Minibinder substitutions against the transcriptional repressor NrdR

Target, NrdR from Corynebacterium kroppenstedtii: MFCPFCHHPQSRVIDSRTVENGFVTRRRRQCTKCHGRFTTVEKSVLLVEKRNGVTEDFSKDKLIRGVRRACQGRNVSDDALKLLAQEVEIDLRAQGGSRVNSNDVGLAVLEPLRKLDEVAYMRFASVYKSFSSMEDFEREITEFKARRSQ

Starting binder, 88 residues: MKITKKEAFKILKEEIKKGFDLKKVKEIIKMQDENNREILQEAFIQMFTMPPDENEEFKEYKKKLEKAVLDDDFDEFKDIIYEFFGYD

Here is the predicted structure of the unmutated complex.
Amino acid sequence: MFCPFCHHPQSRVIDSRTVENGFVTRRRRQCTKCHGRFTTVEKSVLLVEKRNGVTEDFSKDKLIRGVRRACQGRNVSDDALKLLAQEVEIDLRAQGGSRVNSNDVGLAVLEPLRKLDEVAYMRFASVYKSFSSMEDFEREITEFKARRSQ
Amino acid sequence: MKITKKEAFKILKEEIKKGFDLKKVKEIIKMQDENNREILQEAFIQMFTMPPDENEEFKEYKKKLEKAVLDDDFDEFKDIIYEFFGYD
């Protein structure tokens, strides 16, 4: 790793910490030439291939933005959204290793979101499920009404 | 008697306002050709679950969805939903 101050190619690690549920290691380094101190990050890779073919790092913030929209007008806390996003990330890493498609991301949200809020689930599930049969449509509406009465 | 998709969509929106009867909703959708049924079913779900206190972002989303229904553009309809809620 080149020193960002003097471009010397060698530095030594003076501190290491694991963050983000163990998926990220943050290291404090000191350049062996200029003695400047800087931070580096090493992370377990999880890539998402989007519908347009573009590949990017998995973003919990991006996931939360979509789920938060589905929760509009619902009594769902930001802490609940953060916990849901953590659950989804753990699930995705366990399923597919280092690479998933965006459809897999959405599918992984469905069950945690259904447990969290059934209205938000119905809004969000339309992205990833087809209710094309009249039988499927009727079942979802009937289940929604039944859960609401609880 | 067959009704247009535009007429069916208007009736479904009114049913949501009245606290809809599922039997009537099913009957209206069954009057449609198979291709129109899917977009109307999905539109019903989106409109039924819409928050009563819409912010500007949801108002624009709703307008785009309704236009896609009236234009018979199911691919655009699904793209609008995906862009709003999905990982995009």
């Amino acid at each position: 790793m080149f020193c960002p101050f003097c471009h010397h190619p060698q530095s030594r690690v003076i501190d290491s910490r694991t963050v983000e549920n163990g998926f990220v290691t943050r290291r404090r380094r000191q350049c062996t030439k200029c003695h400047g101190r800087f931070t580096t990050v090493e992370k377990s890779v999880l890539l998402v291939e989007k519908r347009n073919g573009v590949t990017e790092d998995f973003s919990k913030d991006k996931l939360i933005r979509g789920v938060r929209r589905a929760c509009q007008g619902r009594n769902v806390s930001d802490d609940a959204l953060k916990l849901l996003a953590q659950e989804v990330e753990i699930d995705l890493r366990a399923q597919g290793g280092s690479r998933v498609n965006s459809n897999d991301v959405g599918l992984a949200v469905l069950e945690p979101l259904r447990k969290l809020d059934e209205v938000a689930y119905m809004r969000f599930a339309s992205v990833y499920k087809s209710f094309s049969s009249m039988e499927d449509f009727e079942r979802e509406i009937t289940e929604f009404k039944a859960r609401r009465s609880q | 008697m067959k009704i247009t998709k535009k007429e069916a969509f208007k009736i479904l929106k009114e049913e949501i306002k009245k606290g809809f009867d599922l039997k009537k909703v099913k009957e209206i959708i069954k009057m449609q050709d198979e291709n129109n049924r899917e977009i109307l079913q999905e539109a019903f779900i989106q409109m039924f679950t819409m928050p009563p206190d819409e912010n500007e972002e949801f108002k624009e989303y709703k307008k785009k969805l309704e236009k896609a229904v009236l234009d018979d553009d199911f691919d655009e309809f699904k793209d609008i939903i995906y862009e709003f809620f999905g990982y995009d």

The site was mostly helical. Binder helices 2 and 3 lay against target M134, F137, I141 and F144, while helices 4 and 5 and the tail met target R51, R69 and the stretch from R123 to Y128. Every structure and binding effect described here was predicted by computation, not measured. Each candidate was compared with the parent sequence, meaning the best design up to that point.

1. Q41F and D71N changed a helix 3 glutamine resting against target F137 and a helix 4 aspartate with no lasting target contact. The candidate was predicted to be strongly affinity-lowering. F41 reached target F131 and F137, but binder I45 lost F137, so the ring may have crowded its neighbour.

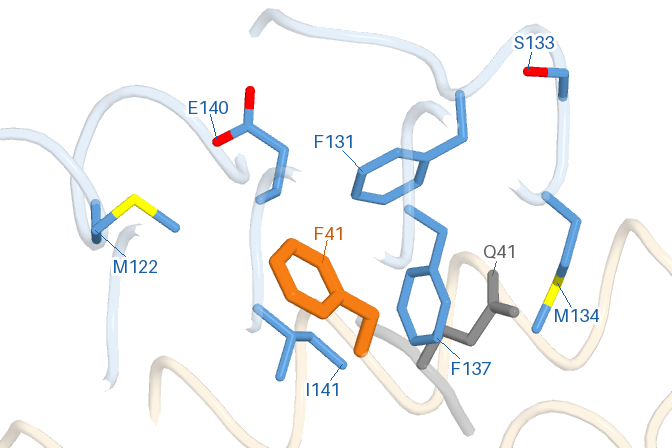
Q41F near target F131, M134 and F137, with the old side chain gray, the new one orange and target residues blue. In every panel, a dashed line is a polar contact in that particular model; only those that persist from model to model count as bonds in the text.

2. R37K changed a helix 3 residue with no stable target contact, and F84H a helix 5 ring that lay against target R69 and hydrogen-bonded to it through the backbone. Predicted binding was weaker than the parent's. H84 kept both interactions and K37 gained none, so the contacts did not explain the drop.

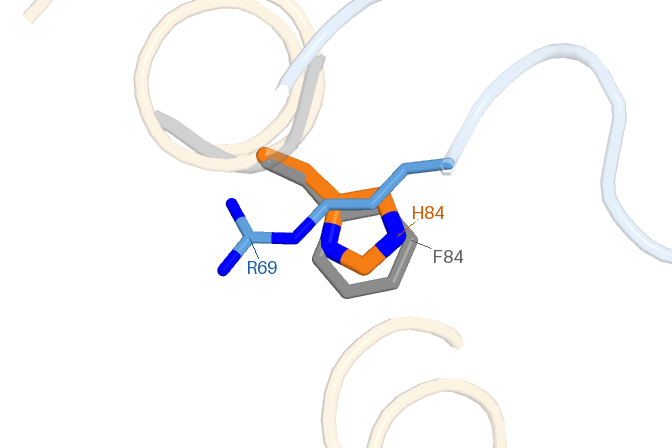
F84H beside target R69.

3. K26Y and E57D altered salt bridges from helix 2 to target E138 and from helix 4 to target R69. With these made, the binder was expected to grip far more loosely. No reliable pose emerged, leaving the cause uncertain, though aspartate may have been too short to reach R69.

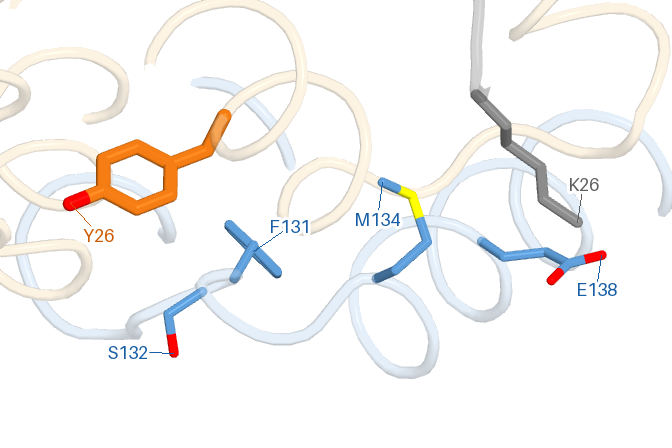
K26Y, overlaid on the parent's pose, near target M134 and E138.

4. Q41D and E57S replaced the glutamine against target F137 and the glutamate paired with target R69. The modelled complex showed severely impaired binding. Its pose could not be trusted, but removing the salt bridge and putting an acid beside a hydrophobic patch were both plausible costs.

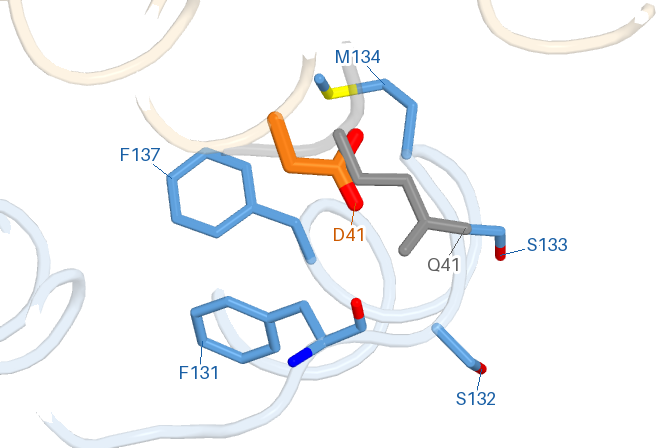
Q41D near target F131, M134 and F137.

5. Q41K and F48Y changed the helix 3 residues touching target F137 and F144, respectively. This binder was a stronger predicted hit and became the parent sequence. K41 hydrogen-bonded to the backbone of target F131 and lay along M134 and F137, while Y48 kept F144. Lysine probably suited the spot by pairing a greasy stem with a donor tip, although neither substitution was tested alone.

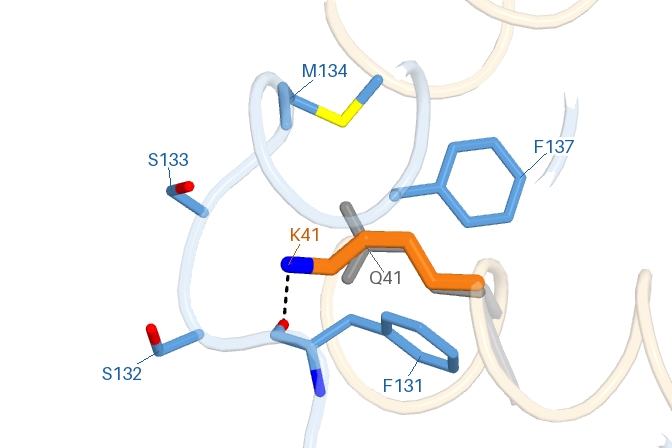
Q41K beside target F131, M134 and F137.

6. Q46R replaced a helix 3 glutamine hydrogen-bonded to target S126 and the R123 backbone, and P51N a loop proline touching target Q72 and R123. The candidate was classed as sharply lowering predicted affinity. No dependable pose was found. An arginine near target R123 may have been repelled, and the loop may have loosened without proline.

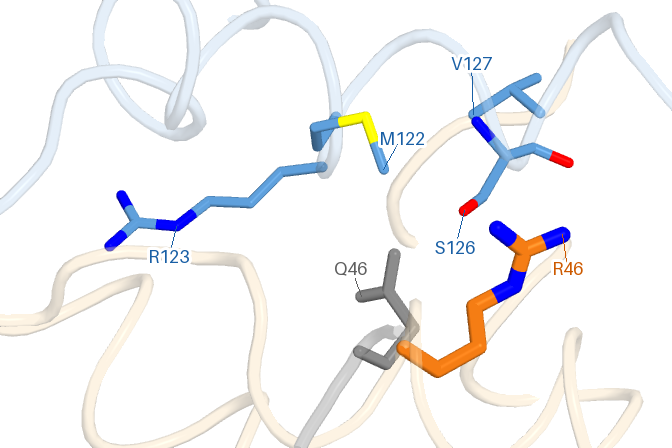
Q46R, overlaid on the parent's pose, near target R123 and S126.

7. K26L replaced the lysine that touched target M134 and paired with E138, and I81L a helix 5 residue against target S126 and V127. Computed binding was stronger than the parent's, and both substitutions were carried forward. L26 settled against target F137 and E138, while L81 kept the old contacts. Hydrophobic packing may have outweighed the lost salt bridge, but the credit could not be divided.

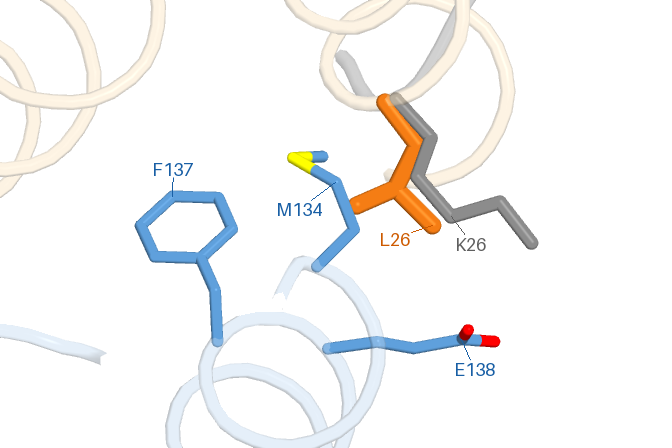
K26L beside target M134, F137 and E138.

8. K41F replaced the lysine bonded to the target F131 backbone, and F58Y a helix 4 ring against target R69 and Q72. The resulting binder was predicted to hold on much more loosely. Y58 gained a hydrogen bond to the target R69 backbone, but F41 could not form the lysine's bond. As in candidate 1, binder I45 lost target F137, again suggesting crowding.

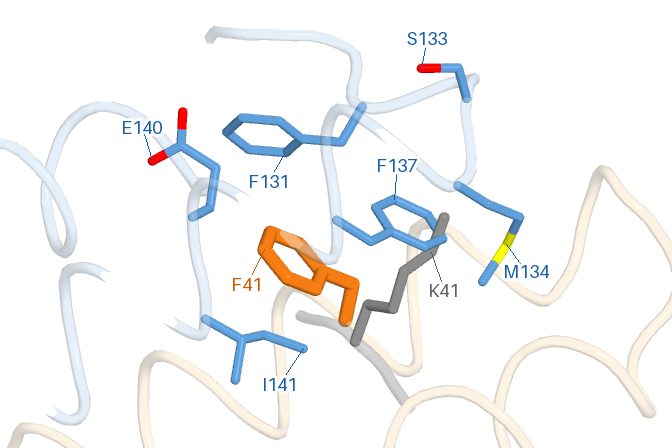
K41F near target F131, M134 and F137.

9. Q46E and F58Y changed the glutamine bonded to target R123 and S126 and the ring against target R69 and Q72. Modelled binding was greatly impaired. The pose shifted, E46 held no lasting contact, and Y58 kept only Q72. Glutamate cannot donate a hydrogen bond to a backbone carbonyl, which may have unseated helix 3.

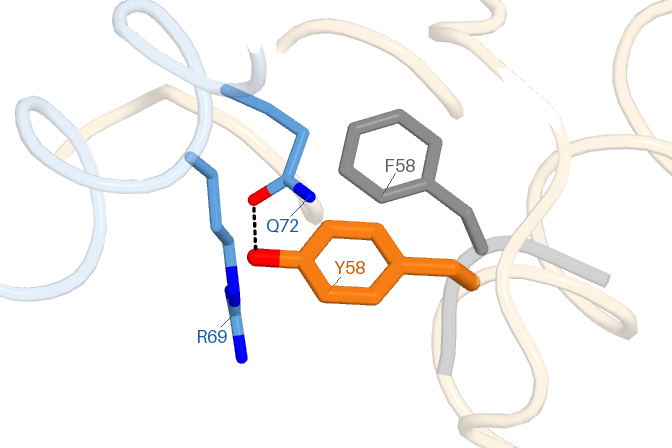
F58Y beside target R69 and Q72.

10. V25M changed a helix 2 valine that grazed target F137, and K41E the lysine spanning target F131, M134 and F137. This was a weaker predicted hit than the parent. M25 made firmer contact with F137, but E41 kept only F137 and lost the backbone bond, consistent with a donor being useful there.

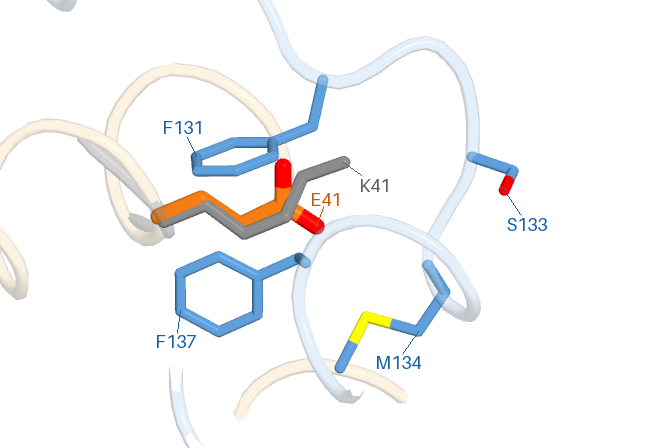
K41E near target F131, M134 and F137.

11. F58W enlarged the ring against target R69 and Q72, and E83Y replaced a helix 5 glutamate on the fringe of target R51 and R69. The pair was predicted to reduce affinity heavily. W58 kept only Q72, and Y83 merely brushed R69. As with tyrosine, the larger ring at 58 may have fitted poorly.

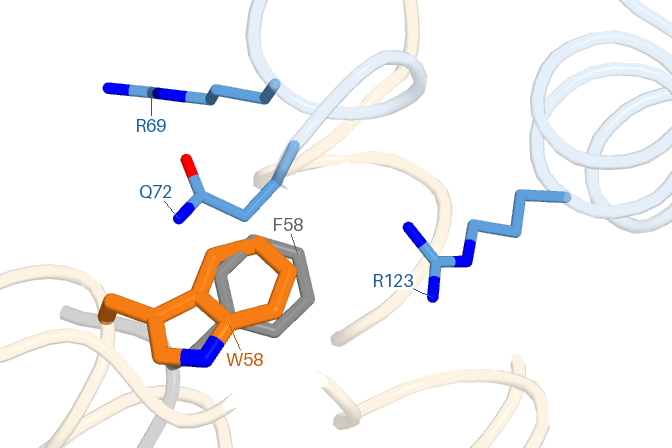
F58W near target R69, Q72 and R123.

12. P51D replaced the proline against target Q72, and F85Y a helix 5 ring enclosed by target R69, A70, R123, F124 and V127. Computed binding fell far below the parent's. D51 lost Q72, while Y85 kept the same neighbours. A looser loop or a hydroxyl buried in that pocket could have been responsible.

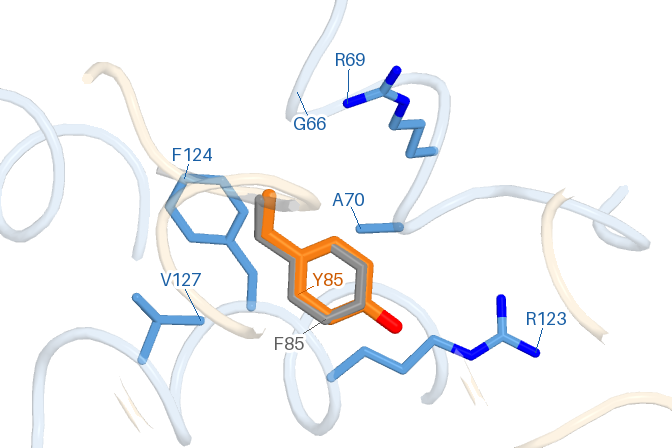
F85Y among target R69, A70, R123, F124 and V127.

13. F84W changed the ring against target R69. Y87R replaced a tail tyrosine nestled among target V48, F58, K62, L63 and V105 and hydrogen-bonded to target E56. The expected grip was looser than the parent's. W84 kept R69, but R87 left the pocket, bonding to target N103 and the V127 backbone and approaching the like-charged target R51. The emptied pocket was a likely cost.

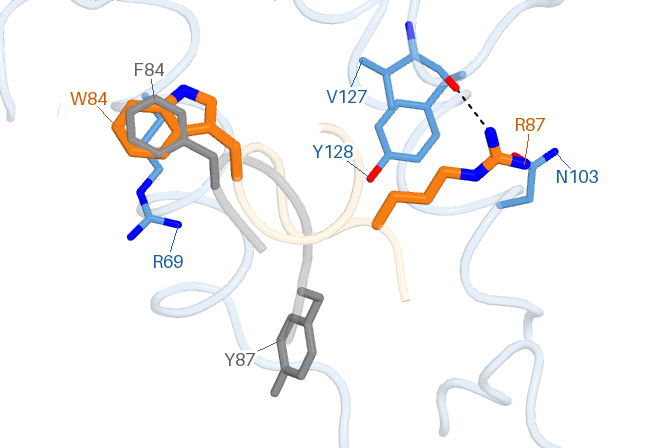
Y87R and F84W, with the parent overlaid on the new pose, near target R69, N103, V127 and Y128.

14. L26E and F44R replaced the leucine against target F137 and E138 and a helix 3 ring against target F137 and I141. The complex showed much poorer predicted binding. E26 sat near the like-charged target E138, and R44 lost I141. Both put charge on a largely hydrophobic face, probably to its detriment.

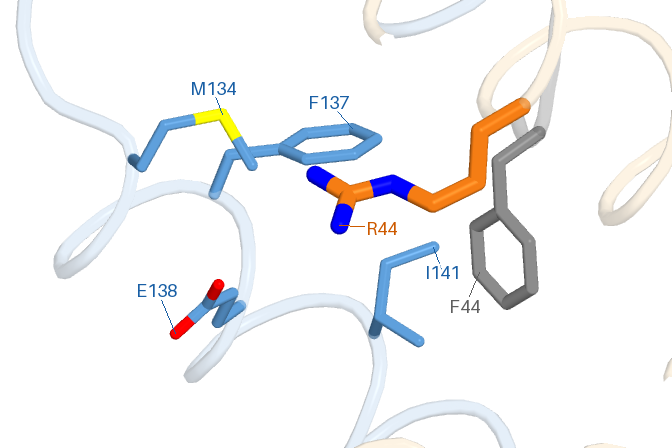
F44R near target F137, E138 and I141.

15. E57D shortened the glutamate paired with target R69, and D88L replaced the terminal aspartate, which paired with target R51 and bonded through its backbone to target K50. The binder was a far weaker predicted hit. D57 lost steady contact and L88 only skimmed K50 and R51, so the loss of both salt bridges was the likely reason.

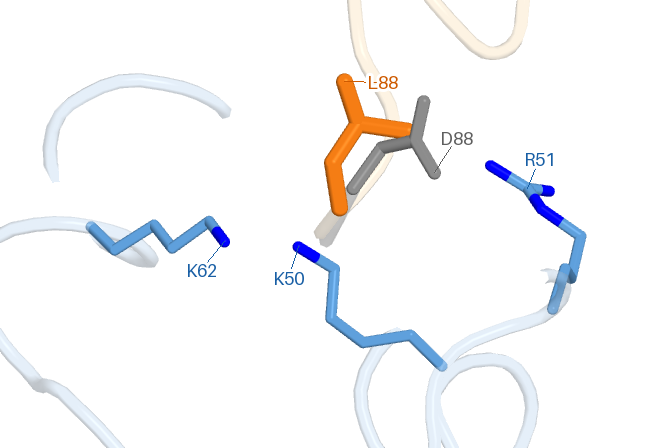
D88L near target K50, R51 and K62.

16. P51G replaced the proline against target Q72. Y82R replaced a helix 5 tyrosine that touched target R51, V127 and Y128 and hydrogen-bonded to target S102. The candidate was predicted to be strongly affinity-lowering. The pose shifted, G51 lost Q72, and R82 lost S102 and Y128 while lying close to target R51. Charge repulsion and a more flexible loop may both have contributed.

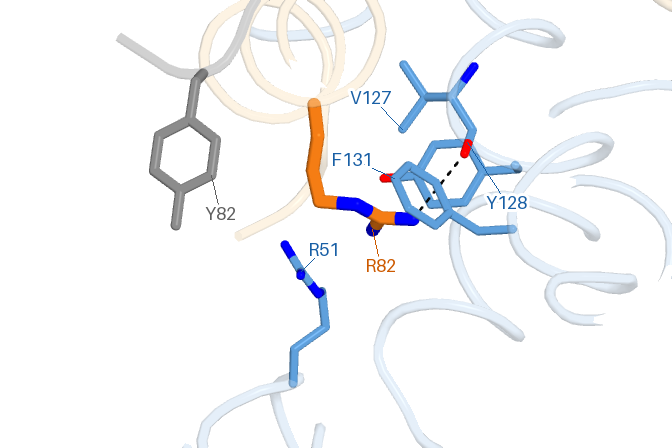
Y82R, with the parent overlaid on the new pose, near target R51, V127, Y128 and F131.

Candidate 7 was the best overall. It carried K26L, Q41K, F48Y and I81L, had a confidently modelled interface, and was predicted to bind better than the starting design.

Final binder: MKITKKEAFKILKEEIKKGFDLKKVLEIIKMQDENNREILKEAFIQMYTMPPDENEEFKEYKKKLEKAVLDDDFDEFKDILYEFFGYD

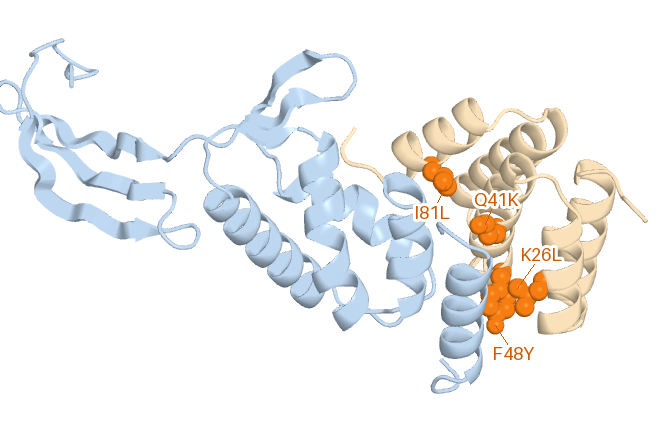
The final complex, with the target pale blue, the binder pale orange and the side chains changed from the start shown as orange spheres.

Because substitutions came in pairs, preferences at single positions remained inferences. Against the target face formed by M134, F137, I141 and F144, the predictions favored hydrophobic binder residues, including L26, F44 and I45, with an aromatic ring at 48. At the edge of that face they favored lysine at binder 41, reaching the target F131 backbone, over an acid or phenylalanine. Binder Q46 supplied a neutral donor beside target R123 and S126, and every candidate that replaced it or binder P51 fared much worse.

Around target R69, the predictions favored a full-length glutamate at binder 57 and phenylalanine at 58, 84 and 85, with leucine at 81 against target V127. Near target R51 and the adjoining pocket, they favored binder Y82, Y87 and the acidic D88. They disfavored arginine near target R51 or R123, an acid facing target E138, and larger or more polar rings in place of those phenylalanines.